# A nanobody interface on an Aestuariivirga MarR regulator

The target was a MarR family winged helix-turn-helix transcriptional regulator from Aestuariivirga. The site was a mostly helical surface that also took in neighboring strands and loops, and the binder was a 124-residue nanobody (VHH).

Target sequence: MDKNQLIFRINRVVRAIEATSGLDELDISARAILSFIGEAETEQRTLNVSDVVKGPGFGTAPTVYSRLAELEKAGWIKCTPDPRDGRAKQVLLTALARRTYAKMSSEAQKLVAAQRA

Starting nanobody: EVQLLESGGGEVQPGGSLRLSCAASGFAISTGVMSWYRQAPGKQREWVSTITIKGFTLYAESVKGRFTISRDNAKNTLYLQMSSLRAEDTAVYYCATEIPVRGGILFGGWSEYWGQGTLVTVKP

The predicted pose of the binder on its target:
Amino acid sequence: MDKNQLIFRINRVVRAIEATSGLDELDISARAILSFIGEAETEQRTLNVSDVVKGPGFGTAPTVYSRLAELEKAGWIKCTPDPRDGRAKQVLLTALARRTYAKMSSEAQKLVAAQRA
Amino acid sequence: EVQLLESGGGEVQPGGSLRLSCAASGFAISTGVMSWYRQAPGKQREWVSTITIKGFTLYAESVKGRFTISRDNAKNTLYLQMSSLRAEDTAVYYCATEIPVRGGILFGGWSEYWGQGTLVTVKP
């Protein structure tokens, strides 16, 4: 398989999983916020709500709060009190979100392995 | 008070079918992320299937194509239709939910609720 097409095949698989899981029904900025939270978790960082509000390109504070509420109500994130500061809320992926991204990773790994064959 | 009550477990031969039910009370199941988990003797609990609030379904690879999760919002009941059962499917099956506590991000939390489980035995 030629290398120039690998990224587009990965993108197609990711979009298919987004459709199957319902991620594609979220506003695009809500999906961007979800990815931002997931990226932080891969770096072993836990974000609070303020970190997301200050995040890059997510819009105004009211818009970001609305997207976080959308994500929470749909079951993609959860908010827990920070045990060291009761006024802060940590924002974490749910089990649903982690499993959905893990499926994307698994399918991408299959495409990489198939390219080497 | 939130309660989840599983039923429908029993003994079955390999290749057989069972339908598990989870009757929910104290909340509308359409407002929660509903899942099935299972735990075989001596093993850690593993995720089996989830139905999202909007009705999308997700499955563990080990059960995909054999199990179907569904819900009946009018009966407030979650189902797991199991077919082509194998010995390795023997486990106690649990219904679980995560629902938001009072909505908003500022007061947000998730409450996790579990049923007591129902035993499924697939004979060797």

All structures and binding changes described here were computed from predicted interfaces, and none was measured. Numbering is sequential along each chain and follows no antibody scheme. Each mutant was made from, and compared with, the best design at that point, called the parent.

In the starting model, the nanobody's CDR2 lay against target S21, G22, E25, A74 and L96. Framework residues W47 and T50 of the adjoining CDR2 edge met target R99, while W110 in CDR3 rested against target E72, G75 and K78.

## CDR2 beside target E25

The K54F mutant was scored as detrimental to predicted binding. In the parent, K54 of CDR2 formed a salt bridge with target E25. Phenylalanine put a large, nonpolar ring in place of that charge, and the complex could no longer be modelled reliably. The ring may have been a poor neighbor for the acidic side chain.

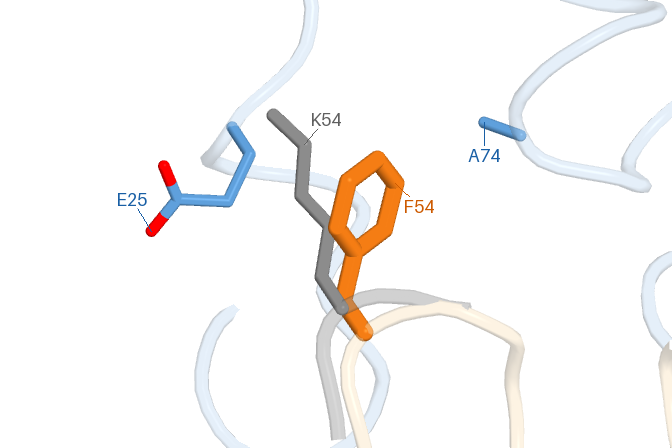
K54F beside target E25 and A74, with the old side chain in gray, the new one in orange and target residues in blue. Each close-up shows one of several predicted models, with close polar atoms joined by dashes; only those that persist from model to model count as bonds in the text.

Introducing K54H left predicted binding about the same. Histidine also gave up the salt bridge to target E25 and only grazed target A74. The bridge itself therefore seemed dispensable, and the trouble with phenylalanine more likely lay in its size or lack of polarity. The parent kept K54.

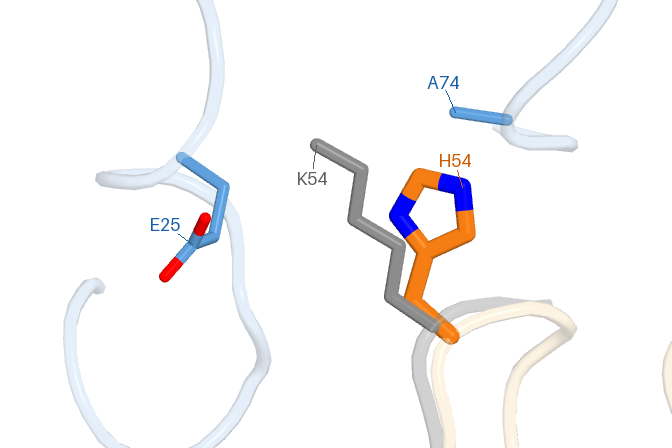
K54H shown with target E25 and A74.

Judged against the parent, the F56H mutant had a firmer predicted hold on the target. F56 in CDR2 had lain against target S21, G22 and E25. Histidine preserved that packing and added hydrogen bonds to target E25 and the backbone of target T20. A flat ring carrying nitrogen atoms probably suited this polar patch better than a plain hydrocarbon ring. F56H was carried forward.

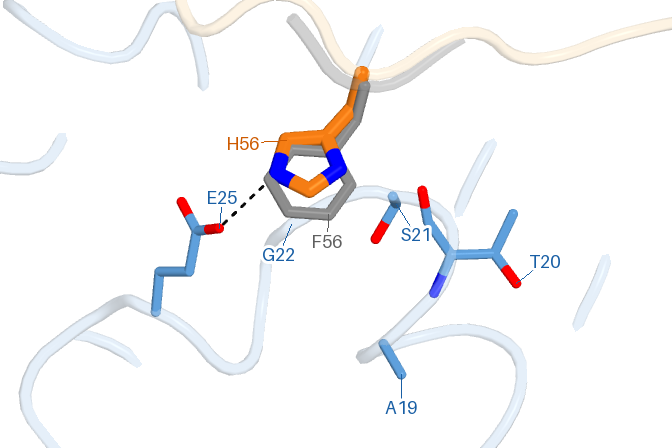
F56H with target A19, T20, S21, G22 and E25.

## The base of CDR3 and the neighboring loops

The computed verdict on E98Y was strongly detrimental. E98, at the base of CDR3, made only glancing contact with target K78, T94 and A95, yet the tyrosine mutant had no dependable placement on the target. Such light contacts did not explain so large a drop, although added bulk and the loss of negative charge near a lysine were both possible causes.

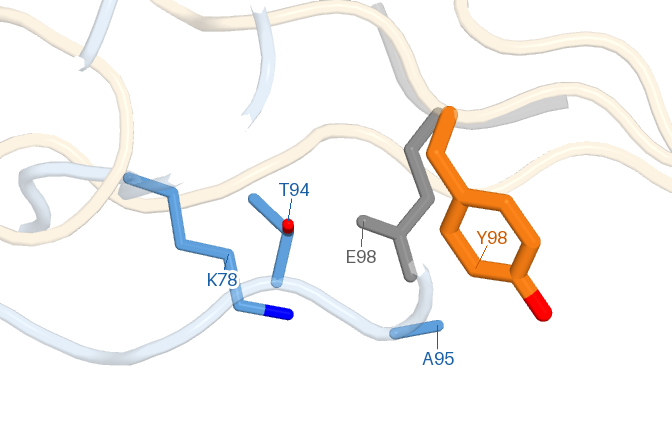
E98Y laid onto the parent's pose, with target K78, T94 and A95.

Introducing H56Q sharply lowered predicted binding. The parent's histidine packed along target S21, G22 and E25 and hydrogen-bonded to E25 and the T20 backbone, whereas the glutamine mutant gave no trustworthy complex. Glutamine can form hydrogen bonds too, but it is flexible and has no ring. Since phenylalanine had been workable here, ring shape appeared to matter along with polarity.

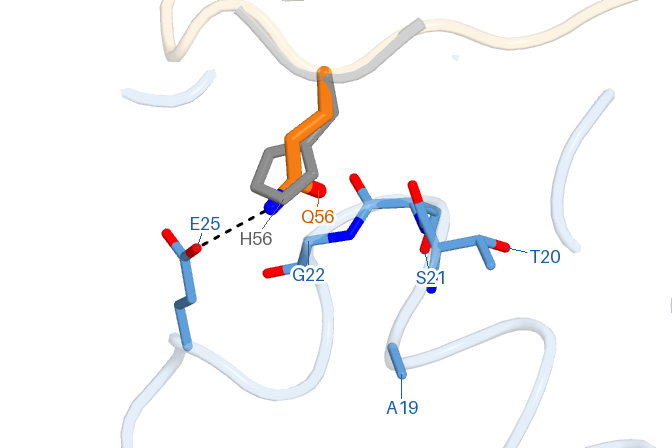
H56Q with target A19, T20, S21, G22 and E25.

With S35P, the modelled hold was neither firmer nor looser than the parent's. S35 in CDR1 had just brushed target R99. Proline made no lasting target contact, and the hydrogen bond from nanobody T50 to R99 also disappeared, which suggested that this bond contributed little. The mutation was not kept.

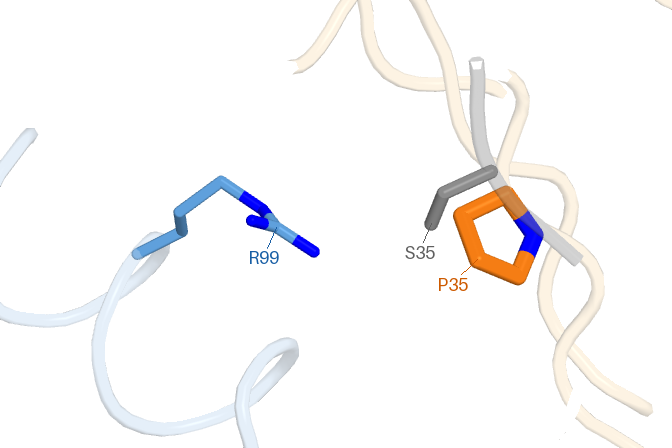
S35P near target R99.

E98D was scored as highly detrimental to predicted binding. Glutamate had only just reached target K78, T94 and A95, and with aspartate the binding geometry became uncertain. Aspartate has the same charge on a side chain shorter by one carbon. Negative charge alone was thus insufficient, and glutamate's reach was probably important.

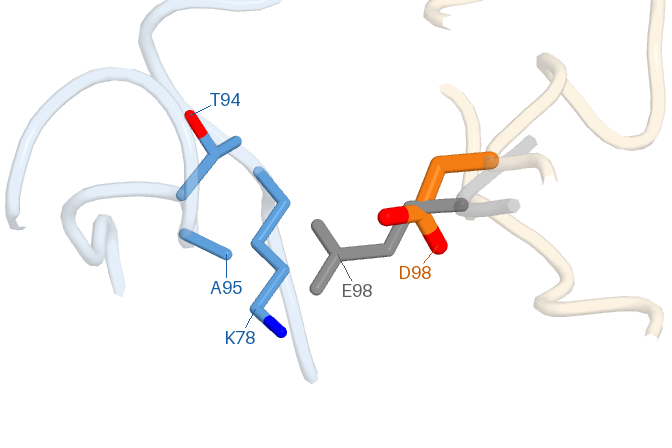
E98D with target K78, T94 and A95.

## The patch around target A74 and L96

Introducing I53V greatly raised predicted binding. Both isoleucine and valine at this CDR2 position packed against target A74, so the local contact did not account for the gain. Elsewhere, nanobody E98 acquired a hydrogen bond to the backbone of target A95. Trimming one carbon may have let the nanobody seat more closely while preserving a branched, nonpolar contact. I53V joined F56H in the parent.

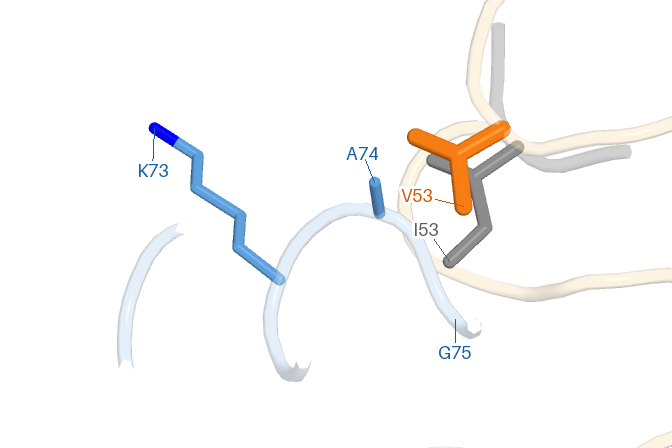
I53V against target K73, A74 and G75.

Compared with this new parent, V33F had a looser predicted hold. V33 in CDR1 sat against target G75 and L96, and phenylalanine extended that contact to T94 and A95. The backbone of nanobody Y59 gained a hydrogen bond to target K103, and nanobody I105 met target L68. However, nanobody Y37 lost its hydrogen bond to target R99, and nanobody E61 came close to the like-charged target E107. The larger ring probably shifted the interface at a cost that the extra contacts could not repay.

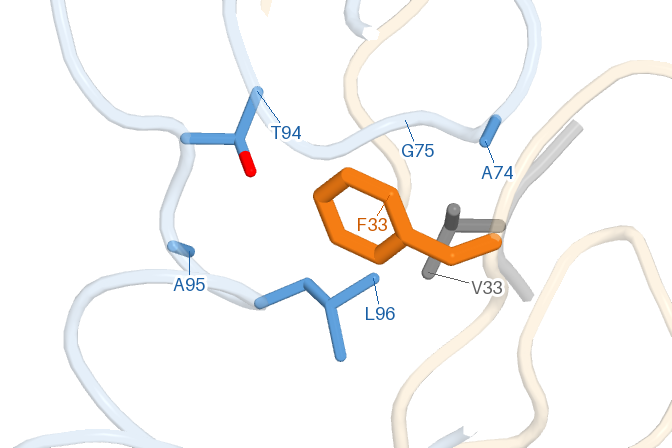
V33F with target A74, G75, T94, A95 and L96.

The prediction for T52N was severely detrimental. T52 in CDR2 had packed against target L96, whereas asparagine hydrogen-bonded to the backbone of target S21. Nanobody L58 lost its packing against target T20 and S21, and nanobody E98 lost its bond to the target A95 backbone. Threonine's methyl group suits a leucine neighbor, and trading that fit for a polar contact seemed to unsettle the surrounding interface.

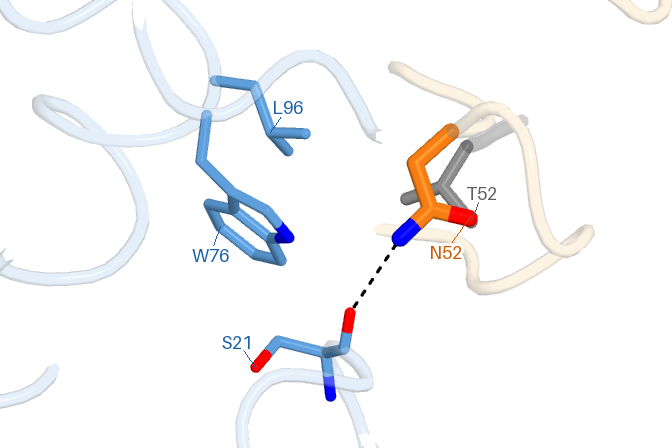
T52N with target S21, W76 and L96.

## CDR3 along target K78 and E72

Introducing W110I lowered predicted binding. In this parent, W110 of CDR3 covered target K78 and T80 on a strand, but isoleucine reached only K78. The broad tryptophan ring probably spanned this surface in a way that a compact aliphatic side chain could not.

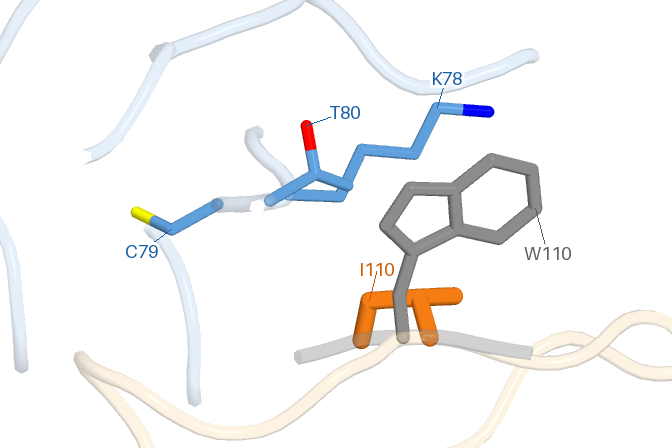
W110I over target K78, C79 and T80.

Set against the parent, G104E was predicted to hold the target about equally well. Neither glycine nor glutamate at this CDR3 position touched the target consistently. Nearby, nanobody I105 gained packing against target A69 and E72, and the nanobody L106 backbone gained a hydrogen bond to E72, while nanobody E98 lost its bond to target A95. These changes may have offset one another, and G104 was retained.

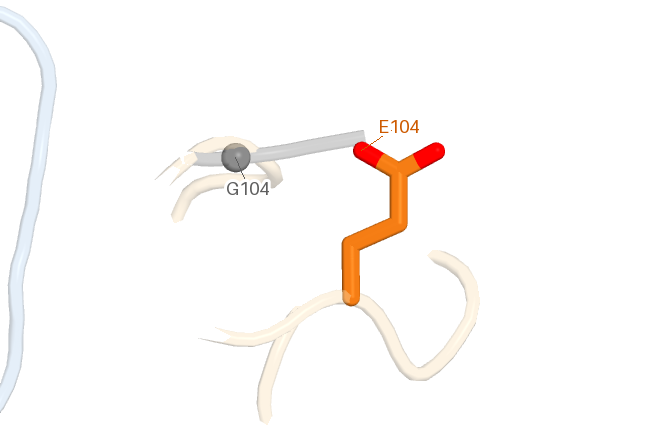
G104E with the parent laid onto the new pose and no target residue close enough to be drawn.

I105V was scored as inconsequential for predicted binding. The parent's isoleucine in CDR3 only skimmed target K89, and valine made similarly faint contact with target E72. There was apparently little packing to lose by shortening this side chain. The parent stayed as it was.

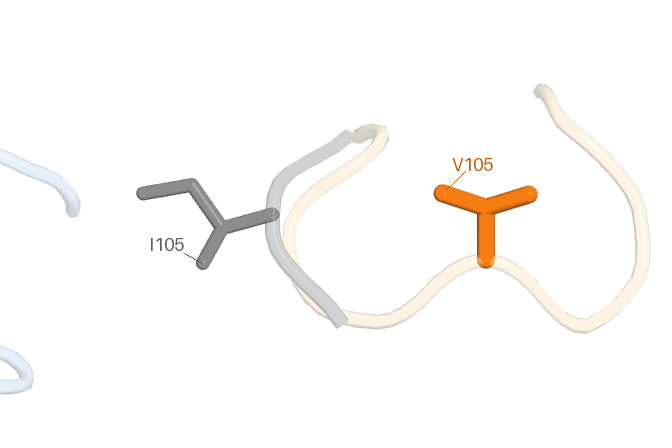
I105V with the parent laid onto the new pose and no target residue within drawing range.

Introducing E98H caused a large fall in predicted binding. In this parent, E98 formed a salt bridge with target K78 as well as the hydrogen bond to the target A95 backbone. The histidine mutant could not be placed with confidence. Together with the tyrosine and aspartate results, this suggested that the position needed both a carboxylate and enough length to deliver it.

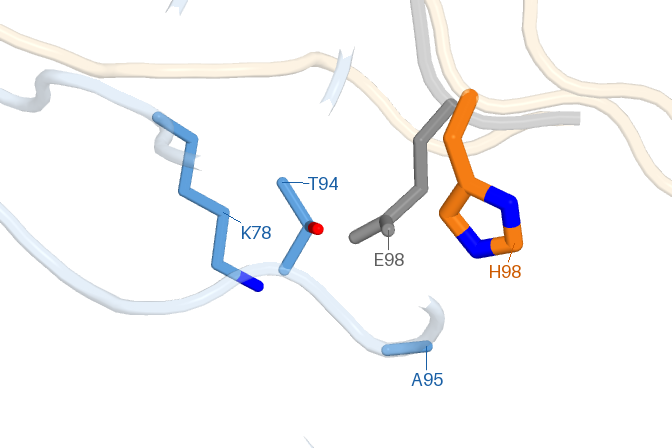
E98H laid onto the parent's pose, with target K78, T94 and A95.

## The CDR2 flank and the middle of CDR3

Relative to the parent, L58Y had a far looser predicted hold. L58 in CDR2 rested against target T20 and S21, and no convincing bound arrangement emerged with tyrosine. The longer, rigid side chain may have been too large for the space beside this target helix, although the uncertain model could not establish a clash.

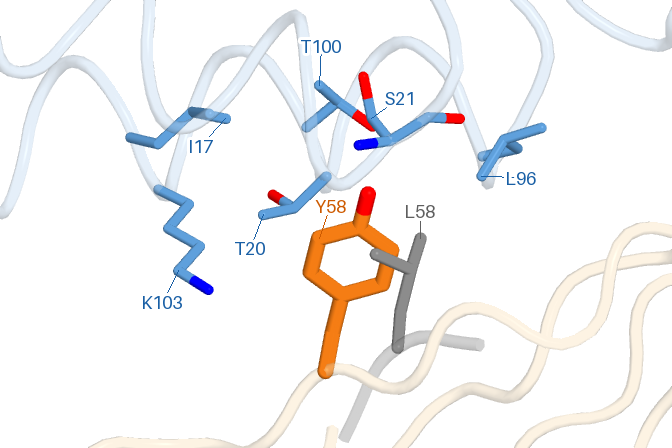
L58Y with target I17, T20, S21, L96, T100 and K103.

The computed verdict on F107A was beneficial. F107 in CDR3 had packed against target A69 and hydrogen-bonded through its backbone to target E72, whereas alanine merely brushed target K89. Its neighbors in the nanobody took over both roles, with I105 meeting A69 and the L106 backbone bonding to E72. Removing the ring may have allowed the loop to settle more comfortably along the helix. F107A was carried forward.

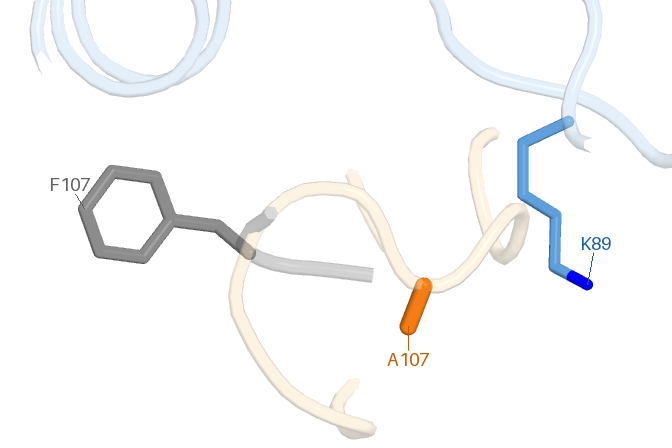
F107A near target K89, with the parent laid onto the new pose.

Introducing R102G left predicted binding essentially intact. Neither arginine nor glycine at this CDR3 position kept up any contact with the target. Nanobody P100 lost its packing against target E72, apparently at little cost. The parent retained R102.

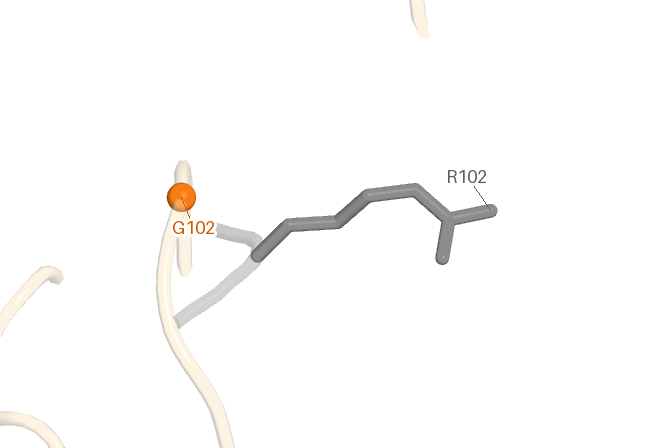
R102G, with no target residue near enough to be drawn.

Judged against the parent, I105N was neither firmer nor looser in its modelled hold. Isoleucine's packing against target A69 gave way to a hydrogen bond from the asparagine's backbone to target E72, and nanobody T50 lost its bond to target R99. As with valine, side-chain identity seemed to matter little here. The mutation was not adopted.

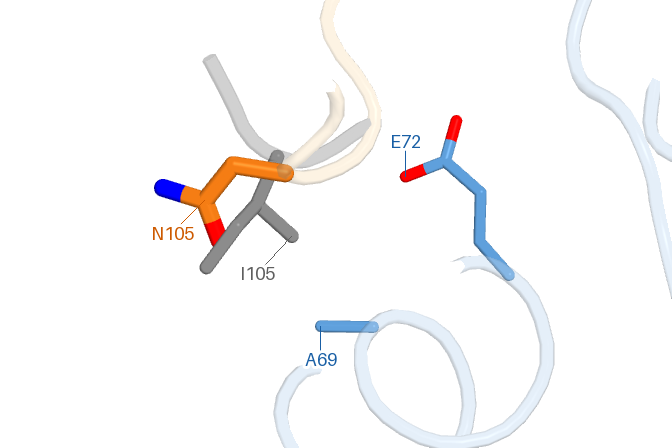
I105N with target A69 and E72.

## The whole interface

The best design overall was I53V/F56H/F107A. Its predicted binding was far better than that of the starting nanobody, and its interface was modelled with confidence.

Final nanobody: EVQLLESGGGEVQPGGSLRLSCAASGFAISTGVMSWYRQAPGKQREWVSTITVKGHTLYAESVKGRFTISRDNAKNTLYLQMSSLRAEDTAVYYCATEIPVRGGILAGGWSEYWGQGTLVTVKP

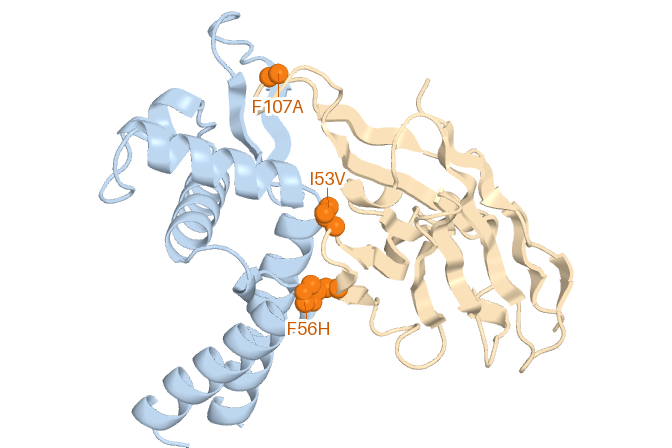
The final complex, with the target in pale blue, the nanobody in pale orange and the side chains of I53V/F56H/F107A as orange spheres.

In CDR2, the predictions favored a ring capable of hydrogen bonding at position 56, where histidine engaged target T20, S21, G22 and E25. Around it they favored modest, branched side chains: V53 against target A74, T52 against target L96, L58 against target T20 and S21, and CDR1's V33 against target G75 and L96. In the final model, nanobody Y37, W47 and T50 also met target R99, and nanobody E61 paired with target K103, though none of these was mutated.

In CDR3, the predictions favored glutamate at 98 to reach target K78 and the A95 backbone, a broad tryptophan at 110 over K78, and a small alanine at 107, which left its neighbors to contact target A69 and E72. Nanobody positions 35, 102, 104 and 105 tolerated the substitutions tried, and position 54 accepted lysine or histidine. The changes to avoid, by these predictions, were phenylalanine at 33 or 54, tyrosine at 58, asparagine at 52, glutamine at 56, isoleucine at 110, and every tested replacement of E98, including the similarly charged aspartate.